# Substitutions in a minibinder against a bacterial transglycosylase SLT domain-containing protein

The target was a transglycosylase SLT domain-containing protein from bacteria.

Target sequence: MENTPAIFEVAENSNADGSEPILEWHNQSQVDEYDDLIVKEAKAQNVDPDLVRAIMYMETSHGYYPDIKTLRPMNVHATFWKDLGYSREDLKNPELNIRAGVTLLKRIGDRVKDPTIEKIATLYNSLAKEQVSDYGARVGKIYCEKLWQQSKNNS

Starting binder sequence: MKLFKNKEEFAKAFQKLKAEAPKISREEVLDRLDELSETLSESWKKMPPEQREKVKNYAEEQIEEIKGLPSAIRHNFNKLLKYIVYLAKQ

Co-folded model of the target and the binder:
């Protein structure tokens, strides 16, 4: 089969502007830490590495916890994605967590009608969403402005 | 793994983790949320429809209740609650 029919329809949503979650510590994101793995997995799976970077920035920059680092930089959880074949222990390995996250982005991107960064990110956070969420809009802003690069300039 | 028999057992485990989450590392919160999610997913398969409905209703209520949590804690709790709503739609 040459084409996969779209499974997901996500409506635009002018009320989703990405303003609600506040990024507290940009220089504490783990994008720089894992950039080699991001590039490797994005290339291997033909996914835009900046989309992977934007998702990882969103998932690792909530830095008010006393111990903010995670071994799950793409925040993939086995229970939600059992058909990927990863165990809960696999997903505590950063390389495998990133590989799984890139696979999810690839699968979502291939299955969403009229794809945009905001729609793909919305579904990455919750497959039940039918319109662009604040999460999706925020990832869109991170992607467009490449916020992972700006934190380096402000340190 | 000890499965949840009813909504009350899930709610008790959820509230305990919610109360402890601000006091422990992010990695430990994520690990315990994974464990809770796995237990619920397996429990769901054997749970009577009445109890599934009670768990769904509880999850919907908790989406509003967790808005008072700091964003990093709230984010992963919200993923679990949304997963429960997704399960109920299947």
């Amino acid at each position: 089969m040459e084409n996969t029919p779209a499974i997901f329809e996500v409506a635009e949503n002018s009320n989703a502007d990405g303003s609600e979650p506040i990024l507290e510590w940009h220089n504490q994101s783990q994008v720089d830490e894992y950039d080699d793995l991001i590039v490797k997995e994005a290339k291997a799976q033909n996914v835009d590495p900046d989309l992977v970077r934007a998702i990882m920035y969103m998932e690792t920059s909530h830095g008010y916890y006393p111990d903010i680092k995670t071994l799950r930089p793409m925040n993939v959880h086995a229970t939600f994605w059992k058909d990927l074949g990863y165990s809960r222990e696999d997903l505590k390995n950063p390389e495998l967590n990133i590989r799984a996250g890139v696979t999810l982005l690839k699968r979502i991107g291939d299955r969403v009608k009229d794809p945009t960064i905001e729609k793909i990110a919305t579904l990455y956070n919750s497959l039940a969403k039918e319109q662009v969420s604040d999460y999706g809009a925020r990832v869109g802003k991170i992607y467009c402005e490449k916020l992972w690069q700006q934190s380096k300039n402000n340190s | 793994m000890k499965l949840f028999k009813n909504k009350e057992e899930f709610a008790k485990a959820f509230q305990k983790l919610k109360a402890e989450a601000p006091k422990i590392s992010r990695e430990e919160v994520l690990d315990r949320l994974d464990e809770l999610s796995e237990t619920l997913s397996e429990s769901w398969k054997k749970m009577p429809p009445e109890q599934r409905e009670k768990v769904k209703n509880y999850a919907e209520e908790q989406i509003e209740e967790i808005k008072g949590l700091p964003s990093a804690i709230r984010h992963n709790f919200n993923k679990l609650l949304k997963y429960i709503v997704y399960l109920a739609k299947q």

All structures and outcomes were computed predictions, not measurements.

## The helix 2 face and neighbouring helix 4 positions

Y83F yielded a binder predicted to grip the target about as firmly as the starting sequence, which remained the working design. Binder Y83, in helix 4, rested against target T79 and F80, and phenylalanine kept both contacts. The ring appeared sufficient for this packing, with little contribution from the hydroxyl.

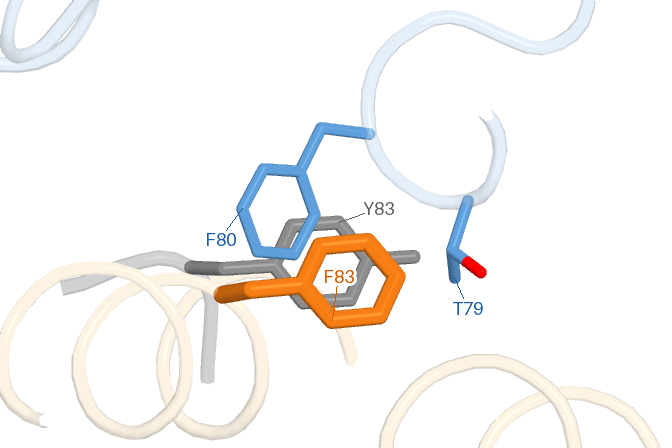
Y83F is shown with the old side chain in gray, the new one in orange, and target T79 and F80 in blue. Throughout, dashed lines are the polar contacts of just the one model drawn; the text counts only contacts that most of the models share.

E27R/L30I/L80R was evaluated next and was modelled as a far looser binder than the working design. In helix 2, binder E27 had formed a salt bridge with target R72 and hydrogen bonds with target T70 and the L71 backbone. Binder L30 had lain against target R72 and H77, while L80 in helix 4 only grazed target F80. The variant could not be placed reliably. Repulsion between binder R27 and target R72 was plausible, but the substitutions were not tested separately.

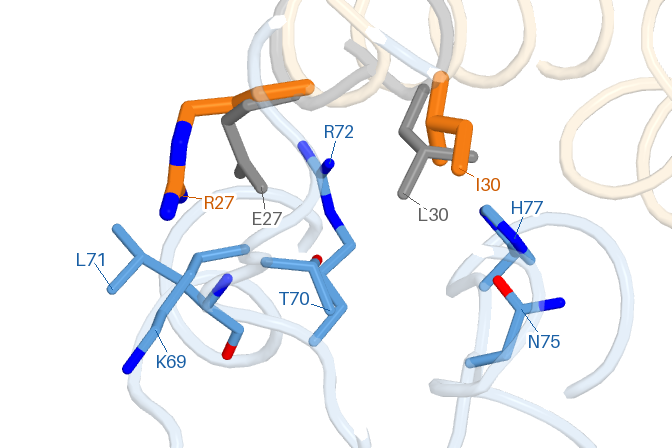
E27R and L30I are laid onto the earlier design's pose, near target T70, L71, R72 and H77.

The R26K variant's affinity was estimated to be close to that of the working design, and arginine was retained. Binder R26, in helix 2, had hydrogen-bonded to the target E59 backbone and leaned on target Y65. Lysine touched target I68 instead, suggesting that the two flexible, positive side chains made contacts of similar worth.

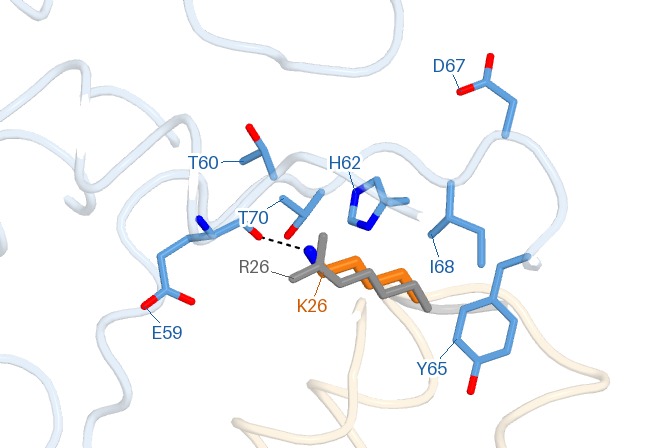
R26K is shown with target E59, Y65 and I68.

E38Q produced a binder expected to hold the target less firmly than the working design. Binder E38, in helix 2, had paired with target R88 and made a backbone hydrogen bond to target T79. Glutamine is similar in size but uncharged, so loss of the salt bridge was the likely cause, although no dependable pose was available to confirm it.

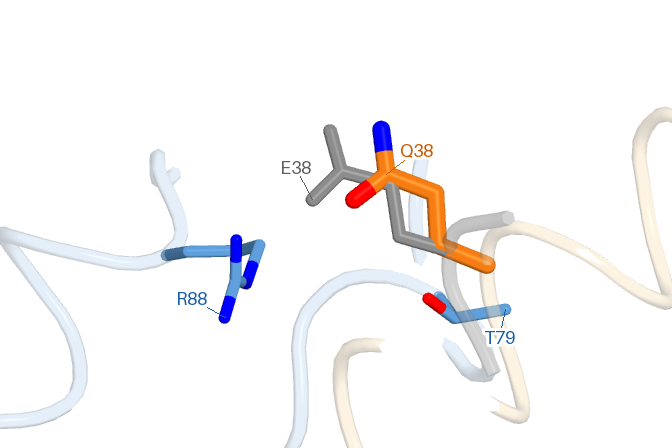
E38Q is shown with target T79 and R88.

With A21Y/E27W/E42Q, the prediction was a far looser binder than the working design. Binder A21, in helix 1, had no consistent target contact, whereas binder E27 and E42 had formed salt bridges with target R72 and K82, respectively. The variant's position on the target was uncertain. Removing the acids probably weakened charge pairing along helix 2, though the added aromatic bulk could also have interfered.

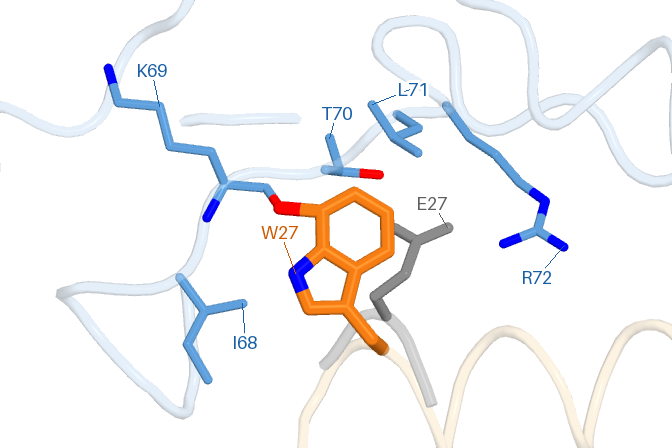
E27W is shown with target T70, L71 and R72.

For D31V/S37A/Y83F, estimated affinity was lower than that of the working design. In helix 2, binder D31 had bridged target R72 and K92, and binder S37 had touched target T79. No reliable bound arrangement emerged. Because Y83F alone had changed little, the helix 2 substitutions were the likelier cause, but the lost charge could not be separated from the lost serine hydroxyl.

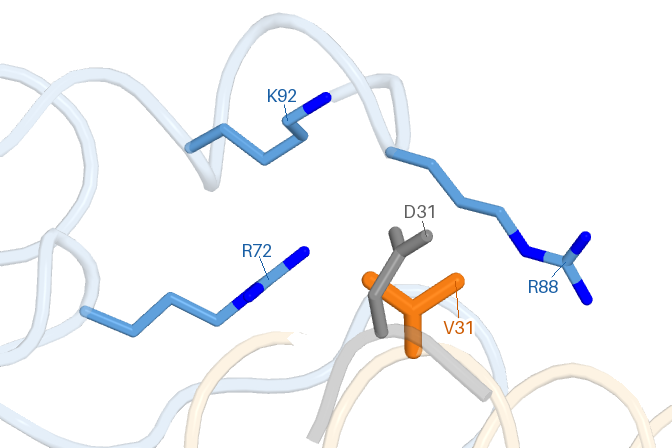
D31V is shown with target R72, R88 and K92.

## Binder position 26 and the target loop around Y65

R26Y yielded a binder predicted to grip the target far more firmly than the working design, and it was carried forward. Tyrosine gave up arginine's hydrogen bond to the target E59 backbone but extended the packing from target Y65 to I68 and T70. Elsewhere, hydrogen bonds appeared between the binder A21 backbone and target Y65, binder S71 and target H62, and binder R74 and the target P21 backbone. A broad, rigid ring probably fitted this loop better than a flexible, charged chain.

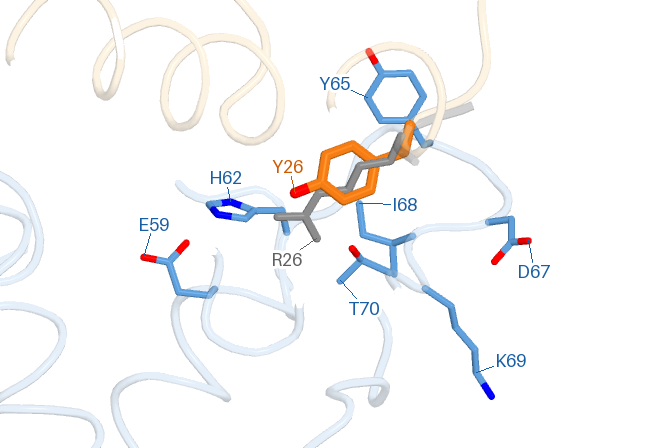
R26Y is shown with target E59, Y65, I68 and T70.

When Y26V was evaluated, it was modelled as a far looser binder than the new working design. Valine reached target Y65 but neither I68 nor T70, and the hydrogen bonds from binder A21 and S71 disappeared. Hydrophobicity alone seemed insufficient, since a short, branched side chain could not span the surface that tyrosine had covered.

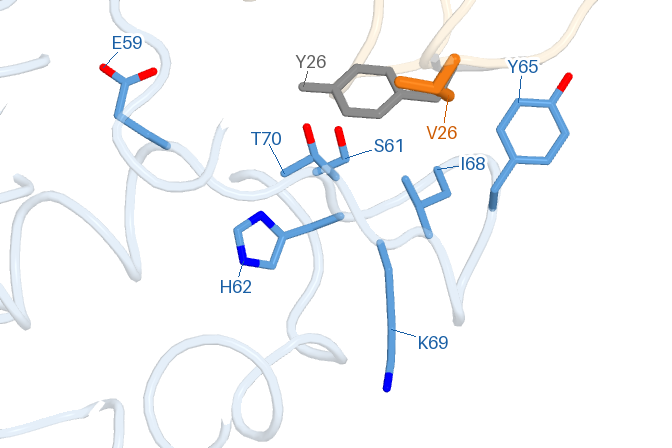
Y26V is shown with target Y65, I68 and T70.

## Binder position 75 and the target helices

The H75F variant's affinity was estimated to be higher than that of the working design, which it replaced. Binder H75, in helix 4, had hydrogen-bonded to target E59 and contacted target H62 and Y135. Phenylalanine settled against target M58, D134, Y135 and R138, and its backbone bonded to target N125. Binder Y26 also gained a hydrogen bond to the target E59 backbone, and binder D34 a salt bridge with target R88. The methionine and tyrosine lining this site plausibly suited a nonpolar ring better than histidine.

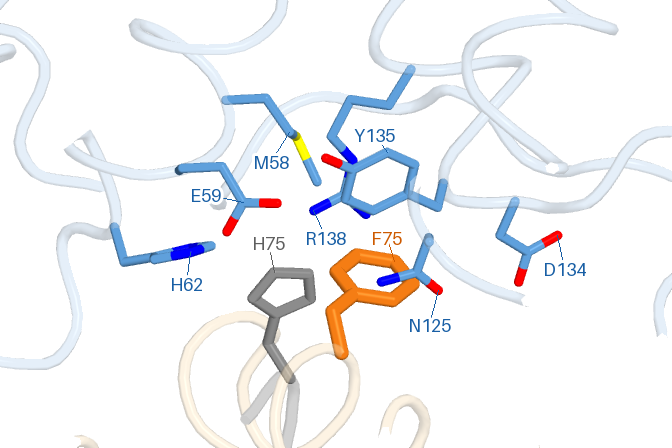
H75F is shown with target M58, E59, N125, D134, Y135 and R138.

## Helix 2 between target Y65 and R88

E35D gave a binder expected to hold the target less firmly than the working design. Binder E35 had only brushed target R88, whereas the shorter aspartate formed a salt bridge with it. However, binder E38 lost its packing against that arginine and its backbone hydrogen bond to target T79. The new pair may have disturbed a more useful arrangement nearby.

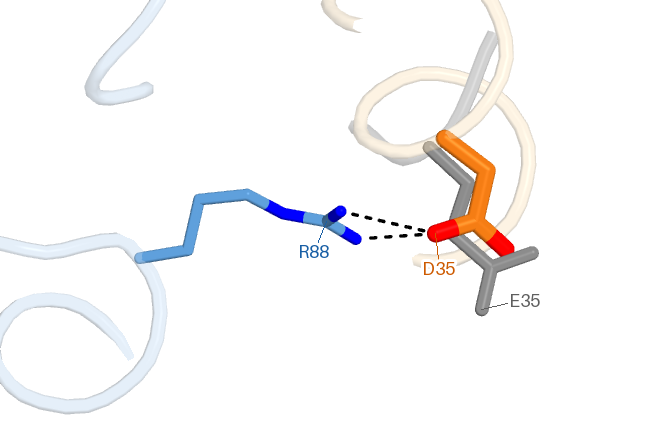
E35D is shown with target R88.

Evaluation of Y26K predicted a far looser binder than the working design. Lysine kept the hydrogen bond to the target E59 backbone and the contacts with target Y65 and I68, and added a main-chain bond with target D67. It lost the packing against target H62, and binder A21 no longer bonded to target Y65. Reaching many of the same residues apparently did not replace the flat surface of a ring.

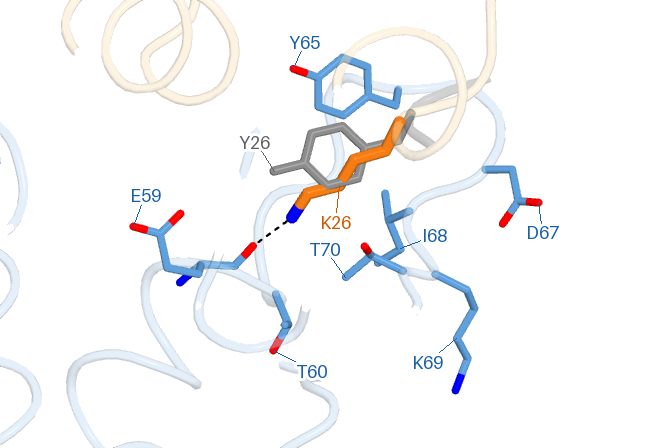
Y26K is shown with target E59, Y65, D67 and I68.

The computed affinity of Y26R/D31E/A72V was far lower than that of the working design. Binder R26 bonded to the backbone of target E59 and H62, binder E31 paired with target K92 as well as R72, and V72 in helix 4 added a contact with target G63. Meanwhile, binder D34 lost its salt bridge with target R88, and binder F75 its backbone bond to target N125. The result fitted a preference for tyrosine at position 26, although the other substitutions may have contributed.

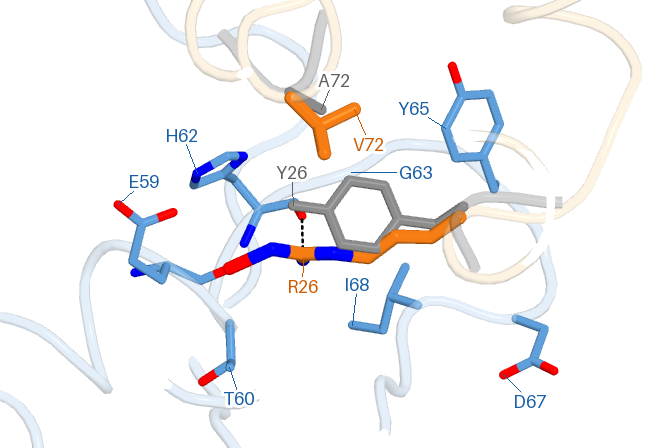
Y26R and A72V are shown with target E59, H62, G63, Y65 and I68.

P22L/D34K/S37T yielded a binder predicted to grip the target far less firmly than the working design. Binder P22, in helix 1, had rested on target Y64, and binder S37 on target T79 and F80. Binder D34 had bridged target R72 and R88 and hydrogen-bonded to target H77. A lysine between those arginines would probably be repelled, but with no trustworthy pose and simultaneous substitutions, this explanation remained tentative.

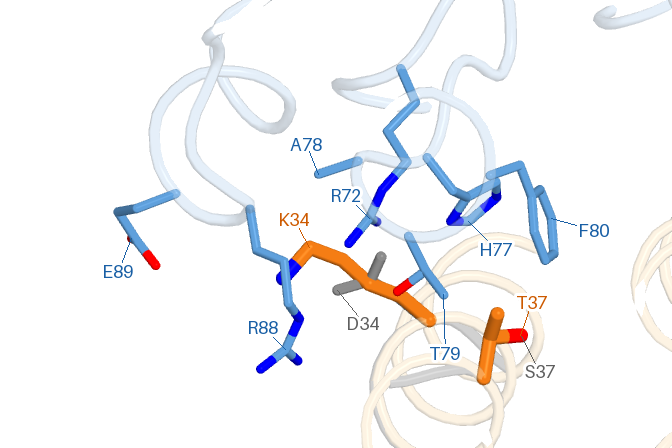
D34K and S37T are laid onto the earlier design's pose, near target R72, H77, T79, F80 and R88.

## The helix 4 face

N76L was assessed next, and the modelled result was a far looser binder than the working design. Binder N76 had hydrogen-bonded to target N75, whereas leucine, similar in size but nonpolar, found no stable partner. Backbone hydrogen bonds from binder E38 to target T79 and from binder F75 to target N125 were also lost. The amide may therefore have helped to align both helices on the target.

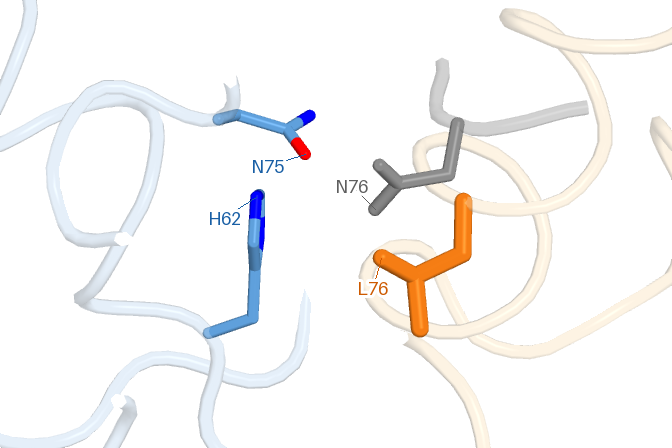
N76L is shown with target H62 and N75.

The V29F/K79L/K82Y variant's affinity was estimated to be higher than that of the working design, and all three substitutions were carried forward. Binder position 29, in helix 2, only skimmed target Y65 before and after. Binder L79 kept the packing against target F80 and N125 but gave up lysine's salt bridge with target E59 and hydrogen bond to the target N75 backbone.

Binder K82 had sat near the like-charged target K129, whereas tyrosine hydrogen-bonded to that lysine and lay along target S126, L127 and K129. Binder Y86 and K89 gained contacts with target A128 and E130, respectively, although binder Y26 lost those with target E59 and H62. Reduced repulsion and broader coverage of the K129 loop offered a reasonable explanation, but no single substitution could be credited.

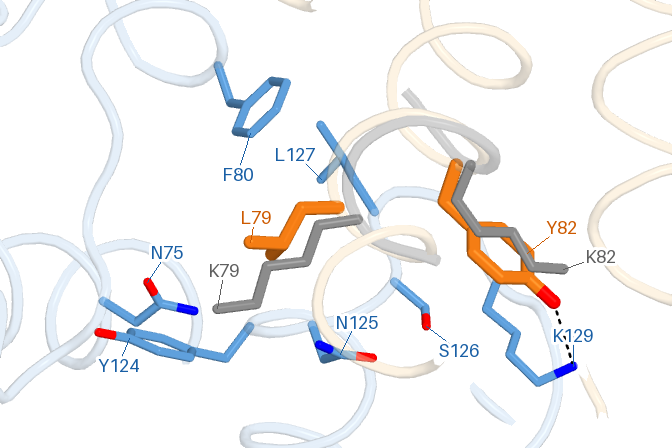
K79L and K82Y are shown with target F80, N125, S126, L127 and K129.

S71A produced a binder expected to hold the target about as firmly as the working design, and serine was retained. Alanine kept the backbone hydrogen bond to target E24 but lost the hydroxyl's bonds to target H62 and R138. Those bonds seemed to add little overall, perhaps because water could satisfy the same groups.

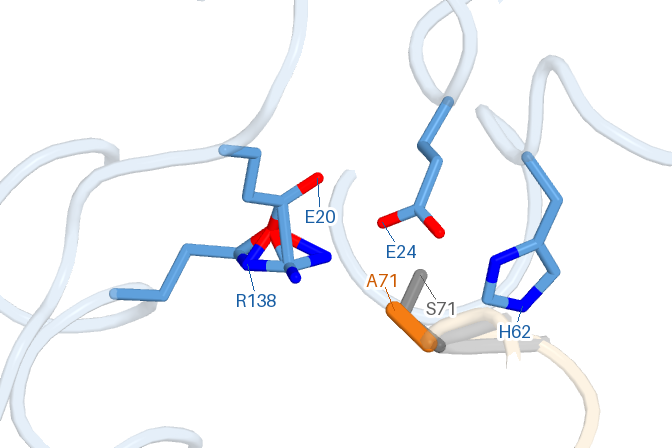
S71A is shown with target E20, E24, H62 and R138.

## Helix 1 and the adjoining loop

P22D/I24T/E35K was predicted to be about as tight a binder as the working design and was not adopted. Binder D22 preserved proline's packing against target Y64 and added a hydrogen bond to it. Binder positions 24, in the loop, and 35, in helix 2, stayed in only marginal contact with target Y65 and R88, respectively. Binder D34 lost its salt bridge with target R72, and binder Y82 its hydrogen bond to target K129, so gains and losses may have cancelled.

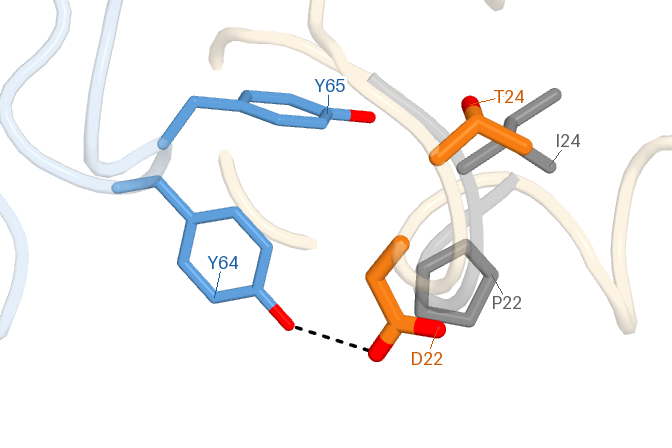
P22D and I24T are shown with target Y64 and Y65.

## The whole interface

The best design overall carried R26Y/V29F/H75F/K79L/K82Y. It was predicted to bind far more tightly than the starting binder, and its interface was modelled with confidence.

Final binder sequence: MKLFKNKEEFAKAFQKLKAEAPKISYEEFLDRLDELSETLSESWKKMPPEQREKVKNYAEEQIEEIKGLPSAIRFNFNLLLYYIVYLAKQ

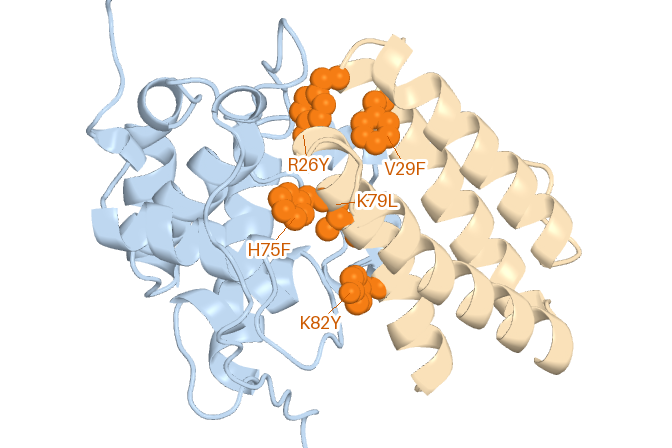
The final complex is shown with the target in pale blue, the binder in pale orange, and the side chains that differ from the start as orange spheres.

The predictions favored aromatic side chains at two separate binder sites: tyrosine at position 26, against target Y65 and I68, and phenylalanine at position 75, against target M58 and Y135. Next to the latter, they favored a polar N76 able to bond with target N75. Binder L79 and Y82, facing target F80 and the loop around S126, were supported only as a set with F29. The hydroxyls of binder S71 and Y83 appeared dispensable.

Along binder helix 2, the predictions favored keeping the acids E27, D31, D34, E38 and E42 opposite the basic target residues R72, K82, R88 and K92. Only E38 was tested alone, so support for the others came from combined substitutions. The changes to avoid, on these predictions, were a small or positive side chain at binder position 26, leucine at 76, loss or reversal of those acidic charges, and aspartate at 35, where an added salt bridge came with the loss of neighbouring contacts.